Editing an antibody Fv against a DUF4286 family protein

The target is a DUF4286 family protein from an Alphaproteobacteria bacterium.

Target sequence: MIYTVEVRRIGGNLPSLMSQMRTWLDHSRFEPDAFRYSVGSPATTFRLDFKVEEEAVAFAKSFGGRILGSFDHARPAARASAAG

Starting Fv, numbered sequentially along each chain: VH: DVQLQESGPSLVKPSQTLSLTCSVTGDSITNIFWSWIRKFPGNRLEYMGYVFDAELTHYNPSLKSRISITRDTSKNQYYLDLNSVTTEDTATYYCANNAGDYWGQGTLVTVSA VL: DIVLTQSPATLSVTPGNSVSLSCRASQSVRRRLHWYQQKSHESPRLLIKFASQSMSGIPSRFSGSGSGTDFTLSINSVETEDFGMYFCQQTLSPSRTFGGGTKLEIK

This is the structural model for those sequences.
């Protein structure tokens, strides 16, 4: 089961936000199966895949994200973004 | 620097509730998983459970009917309650962040009549 | 339920010699396996995270390897300060199980 969390941010400092997310993941000992982002207008969209629901929920709460759903397998990216 | 300190009784009678407090200084307890671990006299470690917030907790199945882990963000503390203790609950109790890089010094709790 | 089996239970070693400690999981924990040291009268200390990643400040004589179900902590040239208990922990499941430990003692 894969739990995908989406976080959207308008404006702000992308390198700083990515650093905060990676630091939180490391301090929590969470290793997502995927970390993707897409820079758009007006927002940057982050999508993280977790195998553990509790990790997905905690990340969503900590960064103001939402869980897009749960899947039996990693779903194909509709348009893949480079991981940072 | 982040520091954790356990507090509570060192002696508890059988059938009573063991209640411990972990005081956290140097950072906020929000958005972090906090855990309780205990070490038995035979040097075996047991992960007891964690709290993130009221909706996101986990308890060791062997303790699930007896254990509660809660927090108070206004005091920057989190708590262990273990009901109906027996002498088999005698152990050193540690609070720690779930990642395991910050630990309290531990508190020995003896359960005896 | 993921069970971690550590072996040997006790390892007697002369300082200066090298040792390997084993941790085996009842099912794959991928790389979510961590190693702790606990000396007498101290709290556990995280040495190695994610099977092989050393924590800051840990001496280079400590190293970890393995993935899936079979993991090893290696200590090159054991020093007198290294004696104590060593535990593995898995964090793939929420139960976050510890192994039974290996006691490293002076021979």
């Amino acid at each position: 089961m894969i739990y995908t969390v989406e976080v959207r941010r308008i404006g702000g400092n992308l390198p700083s936000l990515m650093s905060q997310m990676r630091t939180w993941l490391d301090h929590s000992r969470f290793e997502p199966d995927a970390f993707r982002y897409s820079v758009g207008s007006p927002a940057t969209t982050f999508r993280l895949d977790f195998k553990v629901e509790e990790e997905a929920v905690a990340f969503a709460k900590s960064f103001g994200g939402r869980i897009l759903g749960s899947f039996d397998h990693a779903r194909p990216a509709a348009r893949a973004s480079a991981a940072g | 620097d982040v520091q954790l300190q356990e507090s509570g009784p060192s002696l508890v009678k059988p059938s009573q509730t063991l209640s411990l407090t972990c005081s956290v200084t140097g950072d906020s307890i929000t958005n972090i998983f906090w855990s309780w671990i205990r070490k038995f006299p035979g040097n075996r470690l047991e992960y007891m459970g964690y709290v993130f917030d009221a909706e996101l907790t986990h308890y060791n199945p062997s303790l699930k009917s007896r254990i509660s882990i809660t927090r108070d963000t206004s005091k920057n503390q989190y708590y262990l309650d273990l009901n109906s203790v027996t002498t088999e609950d005698t152990a050193t109790y540690y609070c720690a962040n779930n990642a395991g890089d910050y630990w309290g010094q531990g508190t020995l709790v003896t359960v005896s009549a | 339920d993921i069970v971690l089996t550590q072996s040997p239970a006790t390892l007697s070693v002369t300082p200066g010699n090298s040792v390997s400690l084993s941790c085996r999981a009842s099912q794959s924990v991928r790389r979510r396996l961590h190693w702790y040291q606990q000396k007498s009268h101290e709290s556990p200390r995280l040495l190695i995270k994610f099977a092989s990643q050393s924590m800051s400040g840990i001496p280079s004589r400590f190293s970890g390897s393995g993935s899936g179900t079979d993991f090893t902590l290696s200590i090159n040239s054991v020093e007198t300060e290294d004696f104590g208990m060593y535990f593995c922990q898995q964090t793939l499941s929420p139960s976050r199980t510890f192994g039974g430990g290996t006691k490293l003692e002076i021979k």

All structures and outcomes here are computed predictions, untested by experiment.

The first design makes the edit VH E55D in CDR-H2, where the glutamate forms a salt bridge with target K61. Relative to the starting Fv, the edit seems to leave predicted complex formation about the same. The shorter aspartate only grazes K61, suggesting that this bridge matters little, perhaps because VH D53 pairs with the same lysine. The starting Fv remains the current lead.

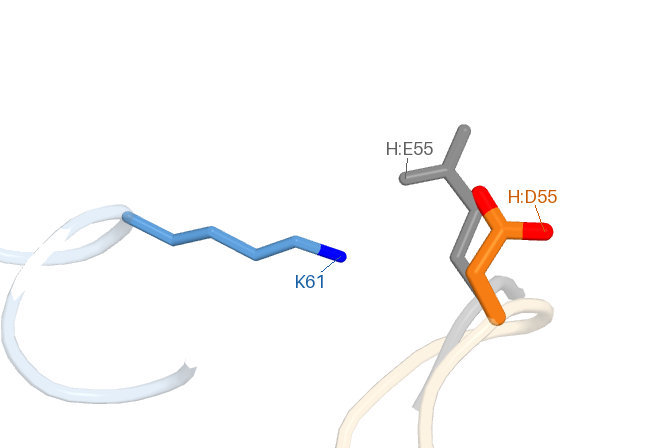
VH E55D beside target K61, with the old side chain gray, the new one orange and target residues blue. In every panel, a dashed line is a polar contact in that particular model; the discussion ignores those that don't recur across predictions.

The next design tries VH F33Y in CDR-H1, whose phenylalanine rests against target F30 and A58. Binding with this edit is predicted to worsen. The model cannot place the variant reliably, so no contacts explain the loss, though the added hydroxyl may lack room or a partner in this setting. The edit is dropped.

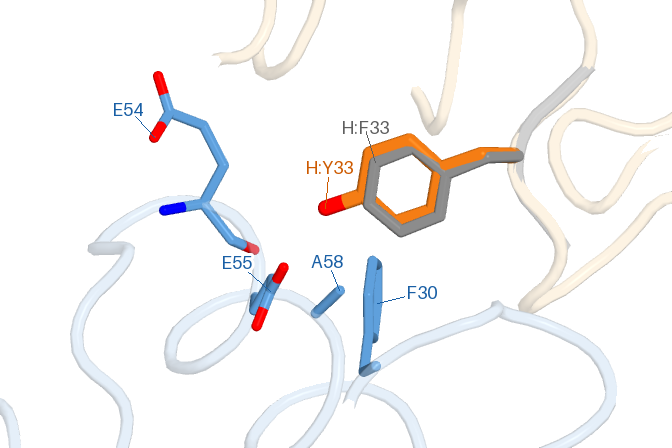
VH F33Y, overlaid on the earlier pose, with target F30, E54, E55 and A58.

VH F52L and VL P94F come together. VH F52 lies against target A58 and K61, while VL P94, in CDR-L3, just brushes target E54. According to the structural model, the pair decreases binding. No dependable pose emerges. Losing a flat aromatic face or replacing a loop-shaping proline with a bulky ring could be responsible, and neither edit is kept.

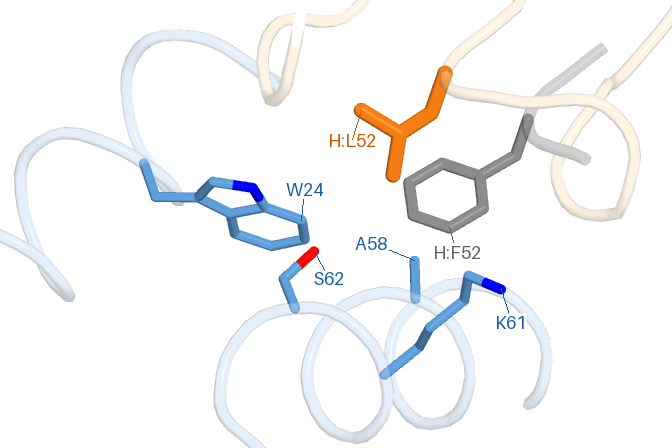
VH F52L with target W24, A58, K61 and S62.

In CDR-H3, a design combines VH N98G and A99G. N98 has no lasting target contact, whereas A99 sits against target H27, S28 and R29 and hydrogen-bonds to R29 through its backbone. Scored against the target, the variant shows a large gain in predicted affinity and becomes the current lead.

G98 lightly touches H27, and G99 keeps the R29 bond while adding a backbone-to-backbone hydrogen bond with H27. VL T91 and R96 gain bonds to the backbones of target R29 and S28, respectively, and VL P94 meets target V52. Glycine's small size and flexibility probably let the loop settle closer, although the two edits cannot be credited separately.

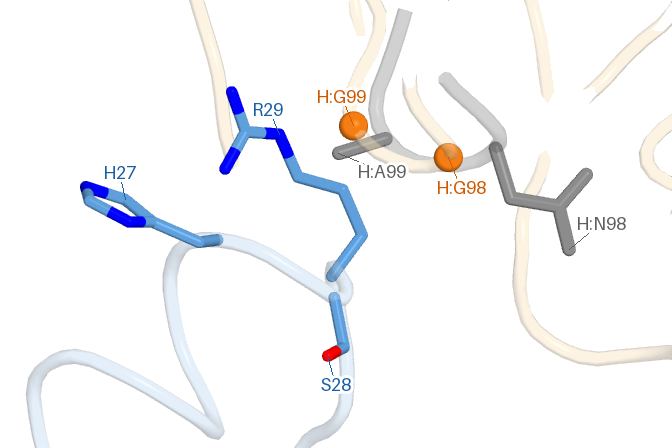
VH N98G and A99G with target H27, S28 and R29.

VL M55D changes a CDR-L2 methionine at the fringe of target R29. Relative to the current lead, it seems to favor complex formation in the model, and it is carried forward. The aspartate makes no persistent target contact, while VH D101 gains contact with target H27 and VL P94 leaves target V52. These shifts do not clearly explain the gain; longer-range attraction to R29 is one possibility.

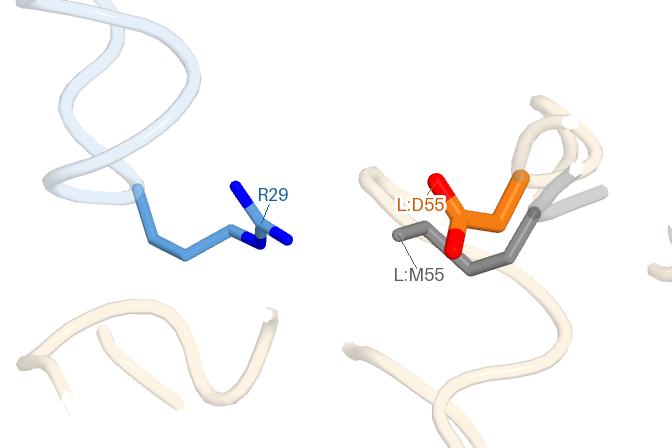
VL M55D with target R29.

VH F33Y returns, now with VL R30G. In the current lead, VH F33 contacts target W24, F30 and A58. VL R30, in CDR-L1, pairs with target D33 but also lies near the like-charged target K51. Predicted binding improves, and both edits join the current lead.

Y33 gives up W24, keeps F30 and A58, and hydrogen-bonds to target E54, as VH Y50 now does too. G30 has no steady contact, so attraction and repulsion disappear together. VL R32 and T91 lose their bonds to the target R29 backbone, and VH L56 leaves target V57. Since F33Y alone fares worse in the starting Fv, either the intervening edits accommodate it or R30G supplies the benefit.

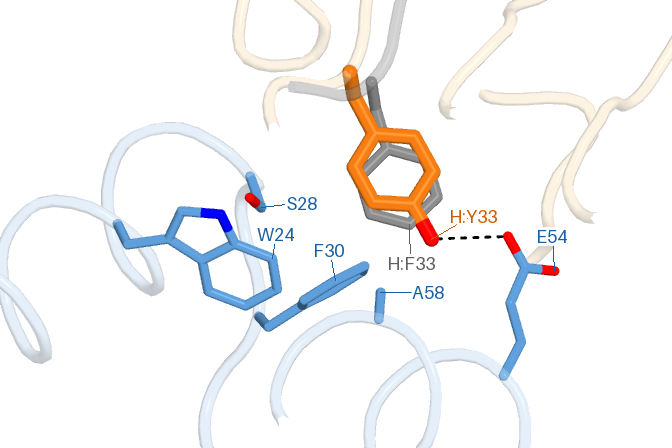
VH F33Y with target W24, S28, F30, E54 and A58.

VH D101Q alters a CDR-H3 aspartate that forms a salt bridge with target R29, leans on H27 and sits near the like-charged D26. According to the structural model, the edit greatly decreases binding, and it is discarded. Glutamine hydrogen-bonds to D26 and still touches H27, but the salt bridge goes, as do the contacts of VH N97 and Y102 with H27. Pairing with R29 appears to be worth more than relieving repulsion from D26.

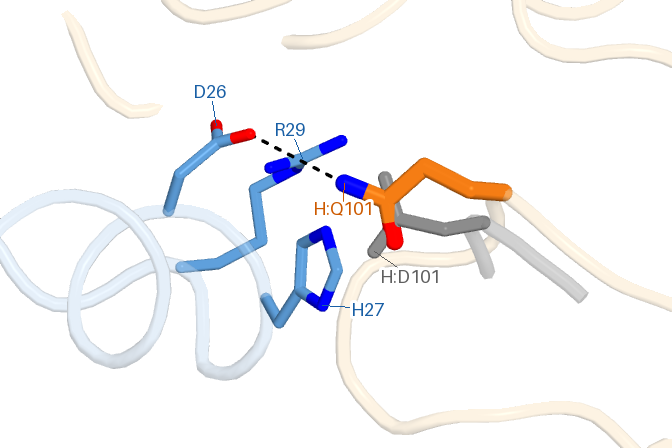
VH D101Q with target D26, H27 and R29.

VH D101N removes the same charge from between target D26 and R29 while preserving the side chain's size. Scored against the target, it shows a large loss in predicted affinity and is not retained. Asparagine hydrogen-bonds to both residues and VH N31 gains a backbone bond to target S62, but VH N97 again loses its bond to H27. With both amides faring poorly, the missing charge is the likely cause.

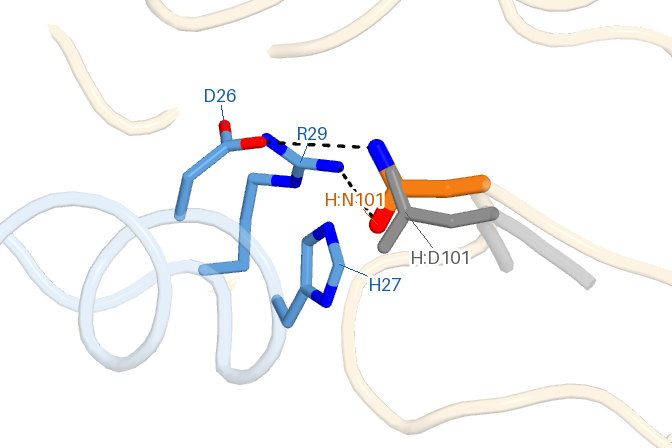
VH D101N with target D26, H27 and R29.

Another design pairs VL K49R with VL R96E. K49, a framework residue, forms a salt bridge with target D26 and lies against R29 despite their like charges. R96, in CDR-L3, hydrogen-bonds to the target S28 backbone. Relative to the current lead, the pair seems to strongly disfavor predicted complex formation and is set aside. The pose is uncertain. Glutamate cannot donate arginine's hydrogen bond, and a larger cation may crowd R29, but the effects are not separable.

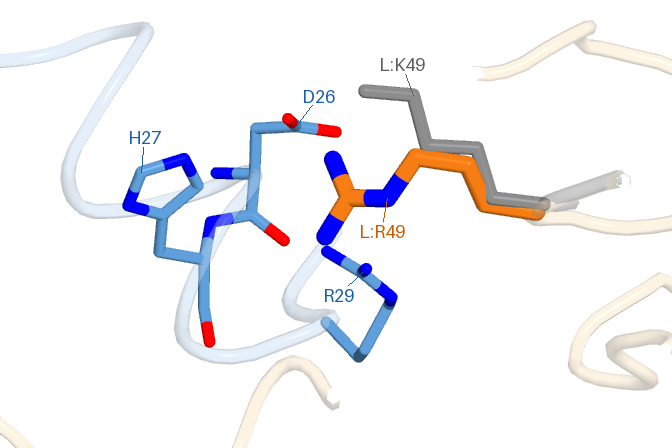
VL K49R, overlaid on the earlier pose, with target D26, H27 and R29.

VH G99K adds a long, positive side chain where the binder's backbone bonds to target H27 and R29. Binding is predicted to worsen sharply, so glycine stays. No trustworthy arrangement is found. Lysine plausibly obstructs the close backbone approach and brings an unwelcome charge toward R29.

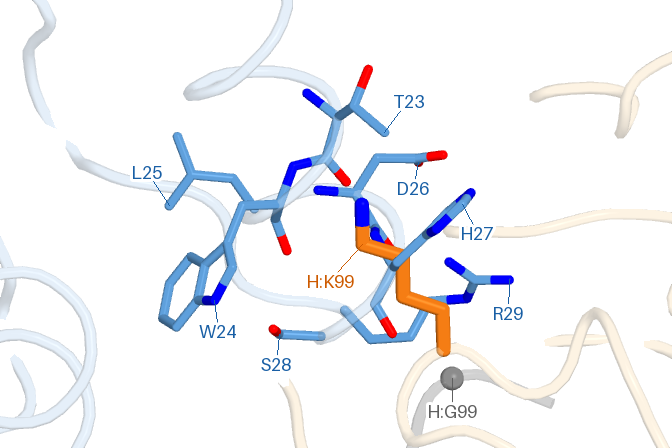
VH G99K, overlaid on the earlier pose, with target residues T23 through R29.

VH D101S and VL R32G replace residues that form salt bridges with target R29 and target E55, respectively. According to the structural model, they greatly decrease binding, and neither is adopted. The variant has no well-defined pose. Given the amide results, neutralizing VH D101 could suffice to explain this, leaving the importance of VL R32 unresolved.

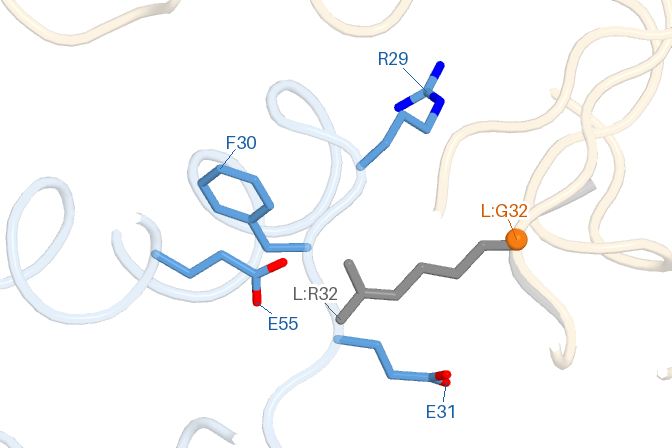
VL R32G, overlaid on the earlier pose, with target R29, F30, E31 and E55.

VH D101N is next combined with VL K49G, changing both the aspartate paired with target R29 and the lysine paired with target D26. Scored against the target, the variant shows a large drop in predicted affinity and is passed over. Its placement is unreliable. D101N is already costly alone, so the result shows only that removing the lysine does not rescue it.

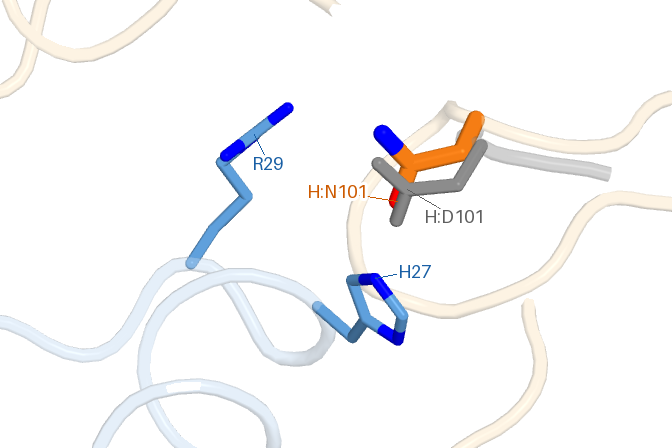
VH D101N with target H27 and R29.

VH G98D puts a carboxylate on a glycine that only skims target H27. Relative to the current lead, it seems to strongly disfavor complex formation in the model, and glycine is retained. The aspartate finds no stable target partner, while VH N97 and G99 lose their bonds to the H27 backbone and VL R96 loses its bond to target S28. Position 98 probably matters through the loop shape it permits.

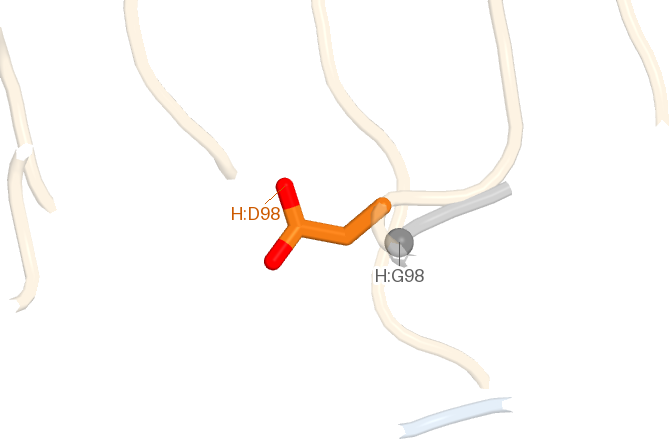
VH G98D, with no target residue near enough to be drawn.

VL T91D changes a CDR-L3 threonine that rests against target R29. Predicted binding worsens markedly, and the current lead stands. The aspartate does form a salt bridge with R29, but VH D101 loses its own, VH Y33 loses its bond to target E54, and VL K49 loosens against target D26. New contacts with target H27, V57 and S62 apparently do not compensate. The added acid seems to compete for an arginine that is already well paired.

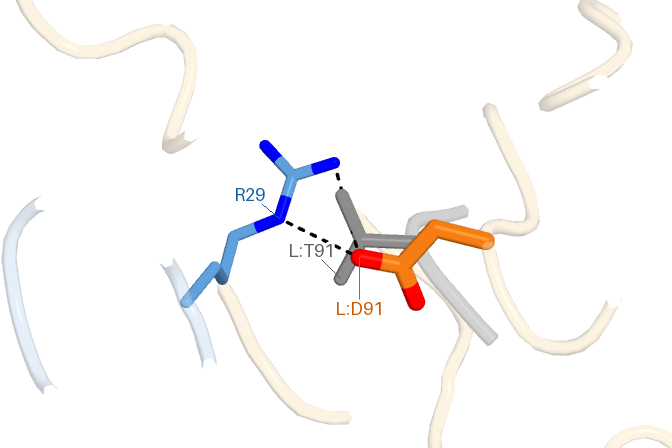
VL T91D with target R29.

VH G98T and VL R96Q alter the glycine bordering target H27 and the arginine bonded to the target S28 backbone. According to the structural model, the pair greatly decreases binding and is left out. No convincing pose results. Branched threonine may distort CDR-H3, consistent with the aspartate result, or glutamine may fall short of S28; neither edit is isolated.

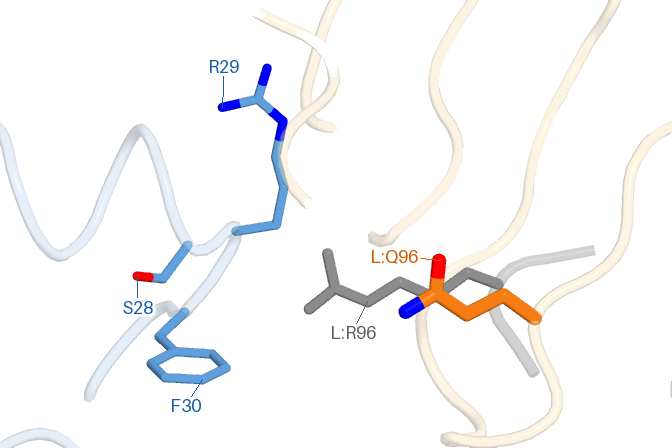
VL R96Q with target S28, R29 and F30.

The best design overall carries VH F33Y, N98G and A99G with VL R30G and M55D. Its interface is confidently modelled, and its predicted binding is far better than that of the starting Fv.

Final sequence: VH: DVQLQESGPSLVKPSQTLSLTCSVTGDSITNIYWSWIRKFPGNRLEYMGYVFDAELTHYNPSLKSRISITRDTSKNQYYLDLNSVTTEDTATYYCANGGGDYWGQGTLVTVSA VL: DIVLTQSPATLSVTPGNSVSLSCRASQSVGRRLHWYQQKSHESPRLLIKFASQSDSGIPSRFSGSGSGTDFTLSINSVETEDFGMYFCQQTLSPSRTFGGGTKLEIK

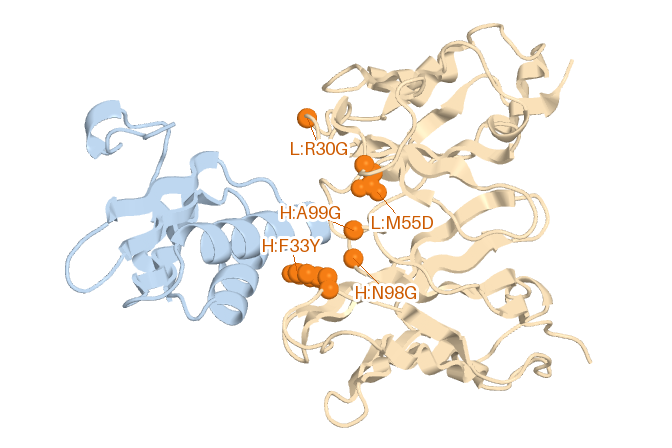
The final complex, with the target pale blue, the binder pale orange and side chains that differ from the start as orange spheres.

The predictions favor a binder that fits closely around target H27, S28 and R29, where a helix gives way to a loop. Glycines at VH 98 and 99 appear to allow that approach, with VH N97, VH G99 and VL R96 bonding to the target backbone. Target R29 is best served by a negative charge at VH 101 and a neutral threonine at VL 91, while VL K49 pairs with neighboring target D26. An aspartate at VL 55 is favored without direct contact.

Target F30, A58 and K61 offer surfaces for the aromatic rings at VH 33 and 52, and target E54 accepts hydrogen bonds from VH Y33 and Y50, though the merit of Y33 itself remains uncertain. Complementary charges complete the modelled interface: VH D53 and E55 face target K61, while VL R31 and R32 face target E31 and E55. The predictions tolerate a shorter acid at VH 55, but argue against added bulk at VH 98 or 99, a neutral residue at VH 101, and a competing acid at VL 91.